# Designing a minibinder against the RNase YbeY

A surface that mixes oily and charged side chains asks two things of a binder: it must cover the nonpolar groups closely, and it must leave any charge it buries with a partner. Such is the site considered here, a patch of helix, strand and loop on the rRNA maturation RNase YbeY from a Lentisphaerota bacterium. Every structure and outcome below comes from computational prediction, and none from experiment.

Target sequence: MNRLRIRNRQRRFRLDRAALLRLGRALMACAARSAPQRVWREIDILVVDDAGIAPINAAAMGHDGPTDVLTLAYEAIPGEPEGATAELVVNAERAWQQGGGRRAEASRELALYLAHACDHLCGNDDQTPAERRAMRRREWRWLAQVGVPEIFRP

Starting binder, 93 residues: MPMKIEHRSAAPLEVLNQKLVERIRAAEIEVDSPEELRERLRSIIESFFREQGIPIEELEISAKQVGDSLEATIVIWVPGLRMREYIKLTPRR

Structure prediction before any mutation:
Amino acid sequence: MNRLRIRNRQRRFRLDRAALLRLGRALMACAARSAPQRVWREIDILVVDDAGIAPINAAAMGHDGPTDVLTLAYEAIPGEPEGATAELVVNAERAWQQGGGRRAEASRELALYLAHACDHLCGNDDQTPAERRAMRRREWRWLAQVGVPEIFRP
Amino acid sequence: MPMKIEHRSAAPLEVLNQKLVERIRAAEIEVDSPEELRERLRSIIESFFREQGIPIEELEISAKQVGDSLEATIVIWVPGLRMREYIKLTPRR
Repeated sequence: MNRLRIRNRQRRFRLDRAALLRLGRALMACAARSAPQRVWREIDILVVDDAGIAPINAAAMGHDGPTDVLTLAYEAIPGEPEGATAELVVNAERAWQQGGGRRAEASRELALYLAHACDHLCGNDDQTPAERRAMRRREWRWLAQVGVPEIFRP
Repeated sequence: MPMKIEHRSAAPLEVLNQKLVERIRAAEIEVDSPEELRERLRSIIESFFREQGIPIEELEISAKQVGDSLEATIVIWVPGLRMREYIKLTPRR
């Protein structure tokens, strides 16, 4: 059973919540096919800006400052159904900046952050250049399969 | 009589969560009912986050009696994330 929710915690950018939710579901389906042994019970996509992600990065990782994406996965505690739970924290401000202030480019960047988080949920890591390349190829393949909607709105 | 405490966390905020775990353990909770456990945990958690300067968006505490033990499941929404805690208190013999 897969439950996916969007939690928007930034006010700087107008986002198409329905498009983001559809994209997230499609990417999770790609991840599930790629790692069929993994069971995800509940996934939250948390959309933030630089100010919002910095304290999360510190509280979760002990790192100073903002980042583009955080994948925070954890096991069920007693009394919960079996399956992984995760928070996929994506930085809309960073996506906007990397997209050069253009909605389509920023939407593609944000989609890549989400695909990257889903790729980590499969158990993949990017510690080496080879791993980074493999992850990026898979993520681009997923995005080509599902299509990237325009998430940033006027 | 002191109670034995077992504490498990789904701890995506590891640095903060370790402090919360220590605060709950230090409280040496001793209660006789699920309702008392819920109220005591709420008080501790609200005080902890106030001292940390971190607002709580939502706090859900579910507690029940299981045999001789009291069990609680806690979900804490801080800005943008949740922390999930499981606590089991058992009377010492």

In the starting model, the binder's first strand and the following loop run along target L72, Y74 and P78, and its first helix makes backbone hydrogen bonds to target A59. Its fourth strand carries L81, R82, R84 and Y86 against the target, while E57 on its second strand pairs with target R9.

## Trial 1

If we introduce P to G at position 12, we see tighter predicted binding. The proline, in the loop before the binder's first helix, rests against target L72 and Y74, whereas glycine only grazes these and A60. Since direct contact shrinks, the benefit may come from backbone freedom that lets neighboring residues settle. G12 is carried forward.

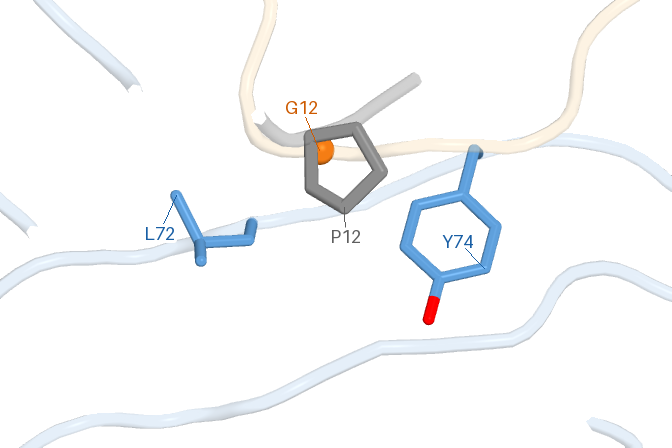
P to G at position 12 near target L72 and Y74, with the old side chain gray, the new one orange and target residues blue. Throughout, dashed lines are the polar contacts of just the one model drawn; the text counts only contacts that most of the models share.

## Trial 2

With R to Q at position 84, binding is expected to fall sharply relative to the best design so far. This fourth-strand arginine lies against target Y74 and E80, forming a salt bridge to E80 and a hydrogen bond to T85, despite the like charge of target R41 nearby. The variant cannot be placed reliably. Glutamine, shorter and neutral yet still polar, may replace neither the charge pairing nor the packing. R84 stays.

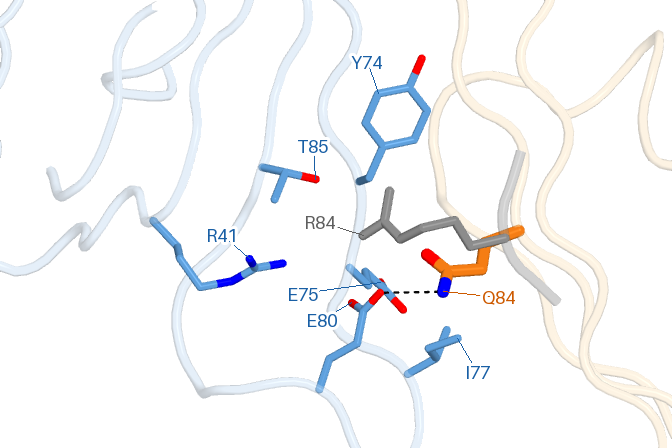
R to Q at position 84, with target R41, Y74, E80 and T85.

## Trial 3

Consider E to K at position 14. Predicted affinity rises over that of the best design so far. At the start of the binder's first helix, glutamate just brushes target A59 and A60, and lysine extends that light contact to A73 and Y74. No salt bridge appears, so longer reach or a more suitable charge is only a possible explanation. K14 joins G12.

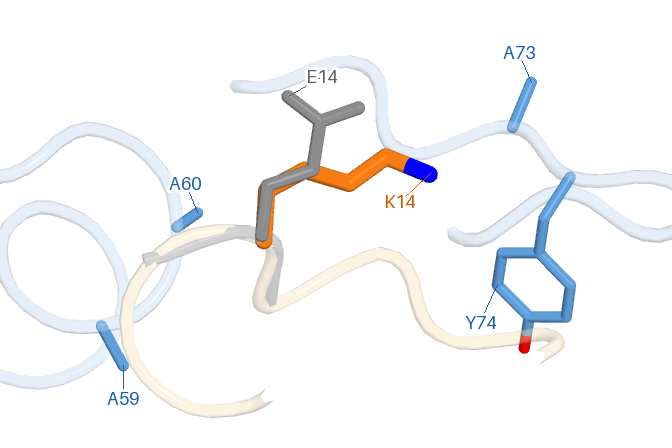
E to K at position 14, with target A59, A60, A73 and Y74.

## Trial 4

If we introduce K to Y at position 14, the prediction is much looser binding. Tyrosine makes firmer contact than lysine, lying against target A60, L72 and Y74 and hydrogen bonding to the A73 backbone. Binder A11 and V15 gain contacts too, but binder L13 loses target A59 and A60, and binder L81 loses target L46. The ring seems to win its place by displacing other parts of the interface. K14 remains.

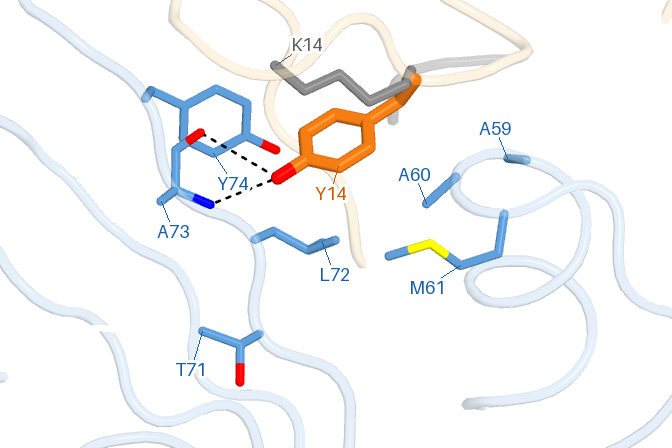
K to Y at position 14, with target A60, L72, A73 and Y74.

## Trial 5

With R to V at position 8, S to I at position 9 and A to V at position 10, binding is expected to drop steeply. These first-strand residues originally meet target P78, I77 (lightly) and Y74, respectively. The variant has no dependable bound arrangement. A run of beta-branched side chains may fit poorly here, but no single substitution can be blamed, and none is kept.

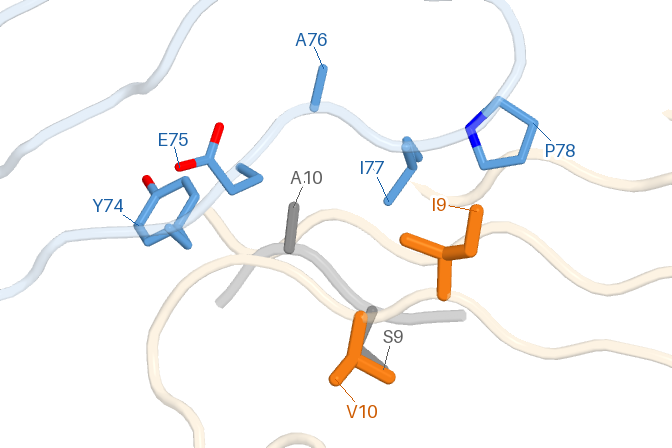
A to V at position 10 and S to I at position 9, laid onto the earlier design's pose beside target Y74, I77 and P78.

## Trial 6

Consider R to L at position 8 alone. Predicted affinity is far below that of the best design so far. Arginine lies against target P78, and with leucine the model no longer settles on a complex. Although proline is nonpolar, a more hydrophobic partner does not help, perhaps because arginine's long stem reaches the ring while its tip stays solvated. R8 is retained.

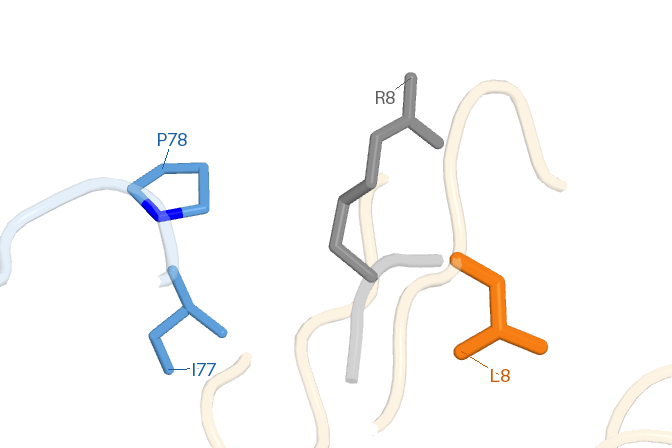
R to L at position 8, with target I77 and P78.

## Trial 7

If we introduce R to E at position 82, R to F at position 84 and E to Q at position 85, modelled binding becomes much looser. On the binder's fourth strand, R82 and R84 form salt bridges to target E42 and E80, while E85 skims target I77. The variant's placement is uncertain. Removing both arginines and adding an acid near target E42 could be costly, though the effects cannot be separated. All three are dropped.

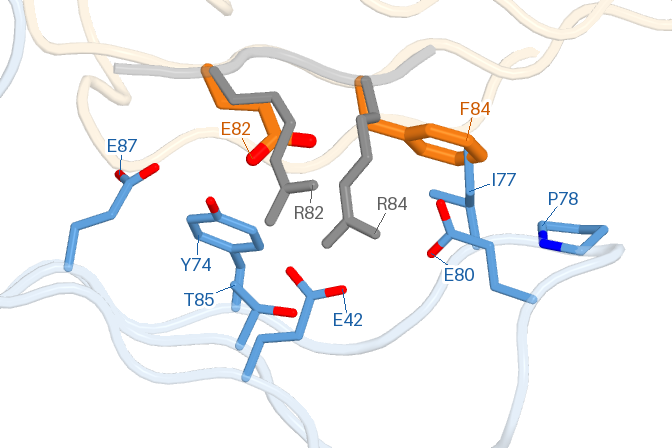
R to E at position 82 and R to F at position 84, laid onto the earlier design's pose near target E42, E80 and E87.

## Trial 8

With E to K at position 85, binding is expected to decrease greatly relative to the best design so far. Both side chains make only glancing contact with target I77, so the contacts do not explain the loss. The charge reversal might disturb the binder's own fourth strand. E85 stays.

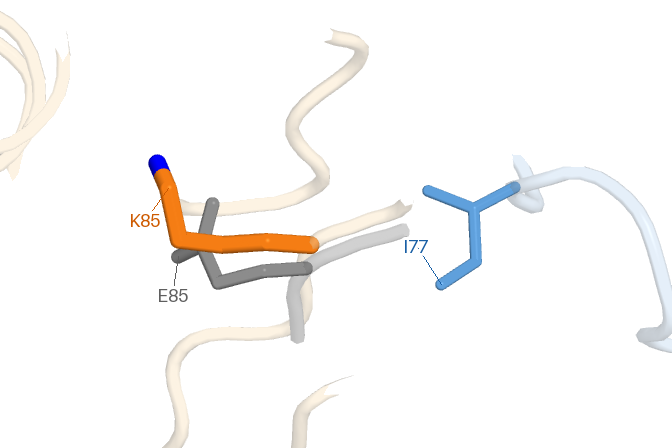
E to K at position 85, beside target I77.

## Trial 9

Consider S to K at position 9, A to V at position 11 and L to E at position 13. Predicted affinity is greatly lowered. Binder S9 and A11 sit at the fringes of target I77 and Y74, while L13, in the loop, covers target A59 and A60. No trustworthy complex emerges. Putting a carboxylate against those alanines is a plausible cause, but it is not tested alone. The set is discarded.

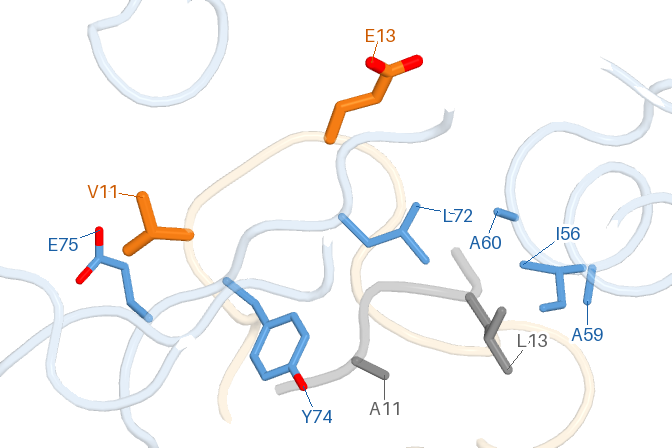
L to E at position 13 and A to V at position 11, laid onto the earlier design's pose near target A59, A60 and Y74.

## Trial 10

If we introduce R to L at position 84, predicted binding holds about steady. Leucine gives up the salt bridge to target E80 but still leans on that residue, escapes the like charge of target R41, and picks up target I77, which binder Y86 releases. Set beside the glutamine result, obtained before K14 was added, this suggests that nonpolar packing can substitute for the charge pair. With no clear gain, R84 stays.

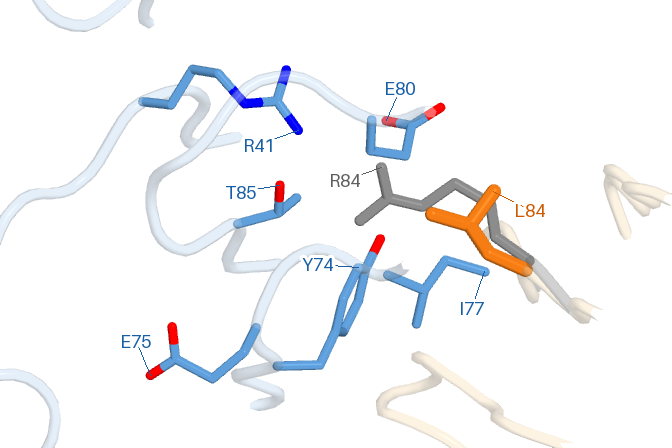
R to L at position 84, with target R41, I77 and E80.

## Trial 11

With A to M at position 11, E to K at position 57 and R to V at position 84, binding is expected to weaken severely. Originally, A11 grazes target Y74, and E57 and R84 pair with target R9 and E80. The variant cannot be positioned with confidence. Lysine would face R9 with a like charge, and valine may be too short to pack as leucine does, but neither explanation is isolated. Nothing is carried forward.

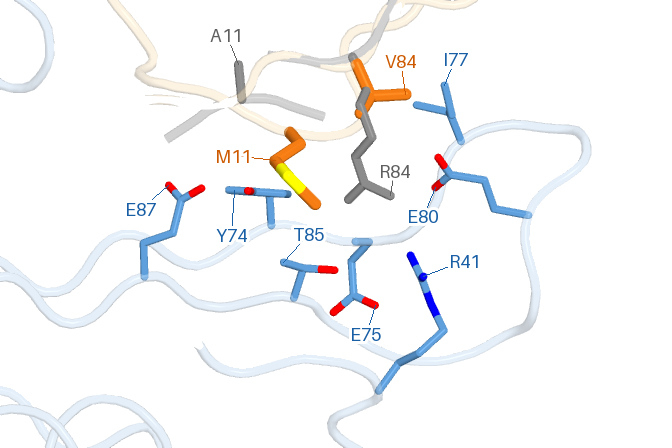
R to V at position 84 and A to M at position 11, laid onto the earlier design's pose near target Y74, I77 and E80.

## Trial 12

Consider L to Y at position 16, R to D at position 82 and Y to F at position 86. Predicted affinity falls far below that of the best design so far. Binder L16 meets target A59 through both side chain and backbone, R82 pairs with target E42, and Y86 covers target I77 and P78. The variant's binding mode is unresolved. Again an acid is introduced near target carboxylates, although the larger helix residue or the lost hydroxyl could also matter. None is adopted.

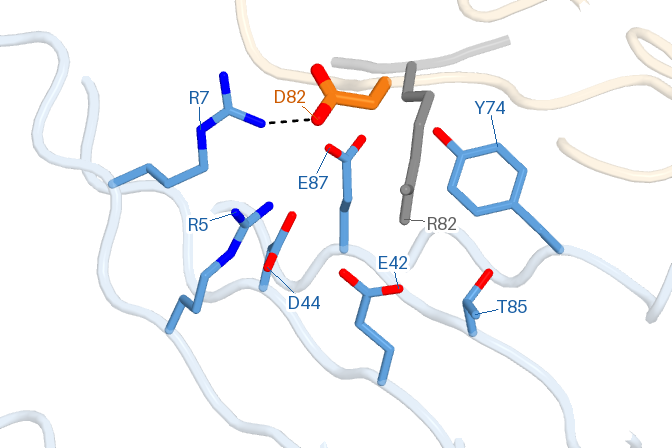
R to D at position 82, with target R5, E42, D44 and E87.

## Trial 13

If we introduce A to E at position 10, A to S at position 11 and L to M at position 81, we see much looser predicted binding. Glutamate extends alanine's contact with target Y74 to E75 and I77, hydrogen bonding to the E75 backbone, while serine, like alanine, hardly meets Y74. Binder R82 even gains salt bridges to target D44 and E87. However, methionine loses leucine's contact with target L46, and binder R8 leaves target P78. The new polar contacts apparently fail to repay the lost packing, and the variant is set aside.

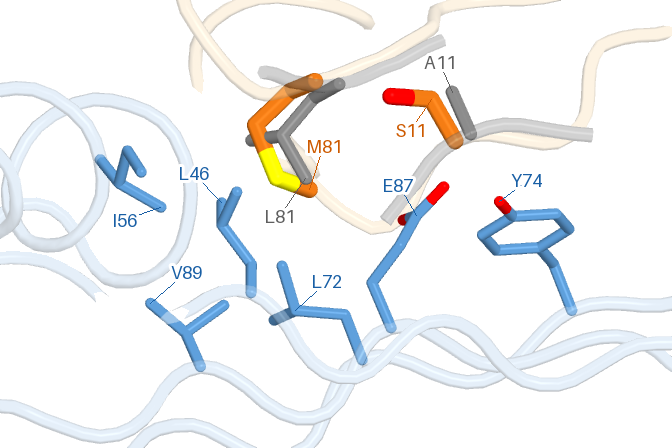
L to M at position 81 and A to S at position 11, with target L46, I56, L72 and Y74.

## Trial 14

With L to W at position 81, binding is expected to decline sharply. This fourth-strand leucine nestles among target L46, I56, L72 and E87, and the tryptophan variant finds no convincing placement. The indole is probably too large for a recess that leucine already fills. L81 stays.

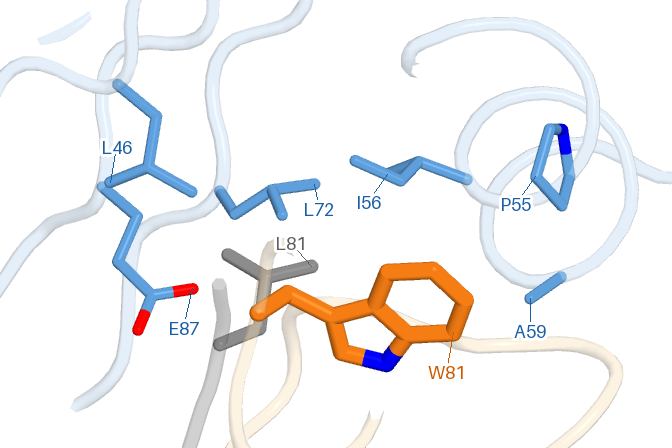
L to W at position 81, with target L46, I56, L72 and E87.

## Trial 15

Consider E to I at position 57. Predicted affinity is lowered relative to the best design so far. The second-strand glutamate forms a salt bridge to target R9, whereas isoleucine makes no lasting contact with the target. Binder V15 gains target G62 and binder L13 loses target A60, but the missing charge pair is the simplest explanation. E57 is kept.

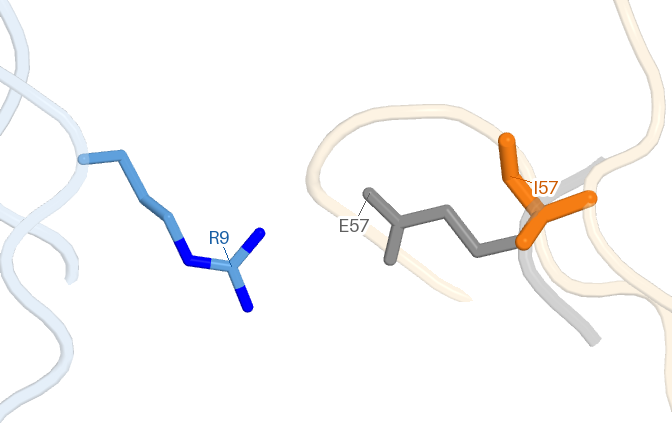
E to I at position 57, beside target R9.

## Trial 16

If we introduce Q to E at position 52, P to F at position 79 and R to S at position 82, predicted binding becomes much tighter. Position 52, in the binder's second helix, stays off the interface. In the loop before the fourth strand, phenylalanine reaches target P55 and I56, where proline made no persistent contact. Serine gives up arginine's salt bridge to target E42, escapes the like charge of target R5, and lightly meets target Y74 and E87.

Elsewhere, binder A10 gains target A76 and K14 hydrogen bonds to the target's A73 backbone, while binder L13 and L81 lose target A60 and L72, respectively. The new aromatic packing is an attractive explanation, but the credit belongs to the set, and all three substitutions are carried forward.

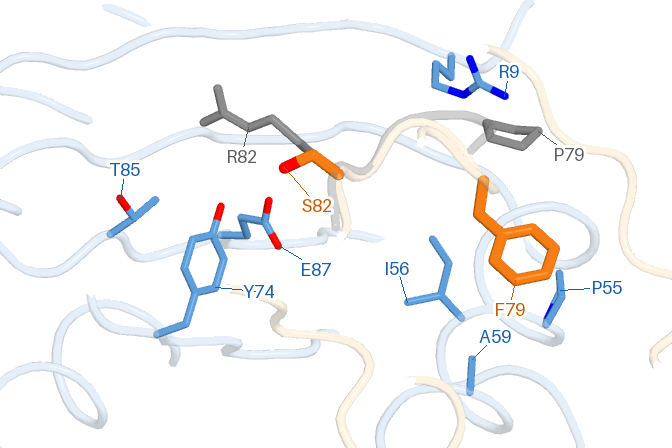
R to S at position 82 and P to F at position 79, with target P55, I56, Y74 and E87.

## Trial 17

With S to N at position 82, binding is expected to stay level with the best design so far. Serine's light contacts give way to a hydrogen bond with target E87 involving backbone. Binder L13 and L81 gain target A60 and V89, respectively, while binder A10 loses target A76. Either small, neutral polar residue seems acceptable, and S82 remains.

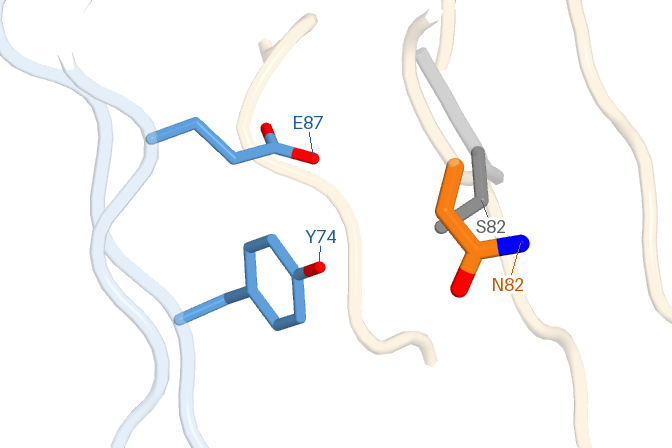
S to N at position 82, with target Y74 and E87.

## Trial 18

Consider F to Y at position 79, R to L at position 84 and Y to K at position 86. Predicted affinity is lowered. Tyrosine preserves phenylalanine's contacts with target P55 and I56, leucine trades target E80 for I77, and lysine keeps target I77 but loses P78. Leucine alone was tolerated earlier, which casts suspicion on the lost ring at 86 or the added hydroxyl at 79, though the background has since changed. None is kept.

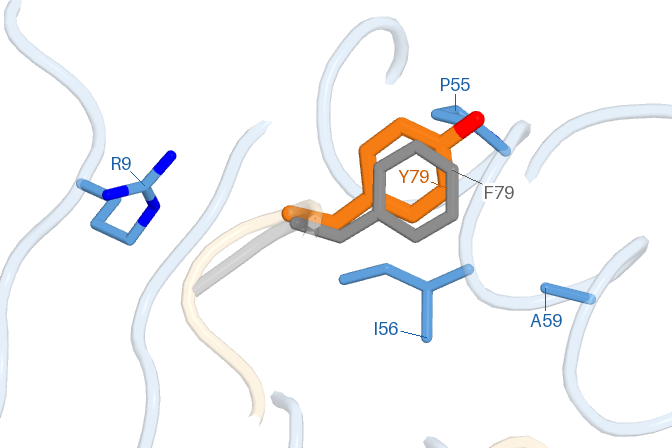
F to Y at position 79, with target P55, I56 and A59.

## What the target asks of a binder

The best design overall comes from trial 16 and is predicted to bind far better than the start, with a confidently modelled interface. It carries G12, K14, E52, F79 and S82.

Final sequence: MPMKIEHRSAAGLKVLNQKLVERIRAAEIEVDSPEELRERLRSIIESFFREEGIPIEELEISAKQVGDSLEATIVIWVFGLSMREYIKLTPRR

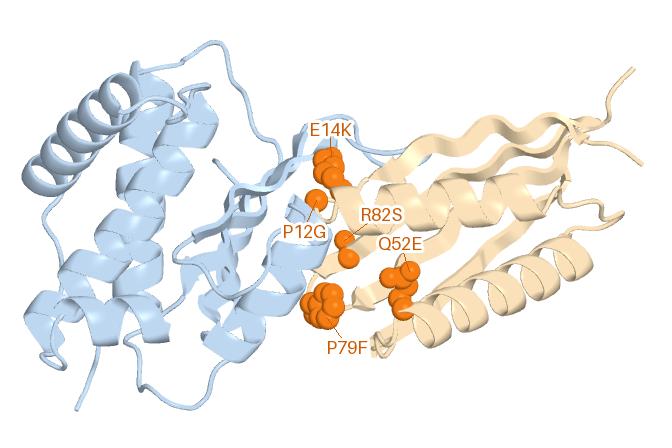
The final complex, with the target pale blue, the binder pale orange and side chains that differ from the start as orange spheres.

The predictions favor well-fitted nonpolar contact: binder L81 against target L46 and I56, Y86 over target I77 and P78, and F79 on target P55 and I56, although the last two are never tested alone. Binder L13, V15 and L16 meet the target helix around A59, with backbone hydrogen bonds from V15 and L16, while W77 and G80 engage target R7. Nearby, flexibility is favored, with glycine at binder position 12 and lysine at 14.

Among the binder's charged residues, the predictions favor an acid at 57 facing target R9, arginine at 8 beside target P78, and glutamate at 85 for reasons the contacts leave open. Position 84 accepts arginine or leucine but not glutamine, and 82 can be small and neutral.

They disfavor tyrosine at binder position 14, tryptophan at 81 and, on weaker evidence from combined substitutions, acids at 13 or 82. Added contacts deserve caution whenever they come at the expense of existing packing, particularly that of binder L81 against target L46.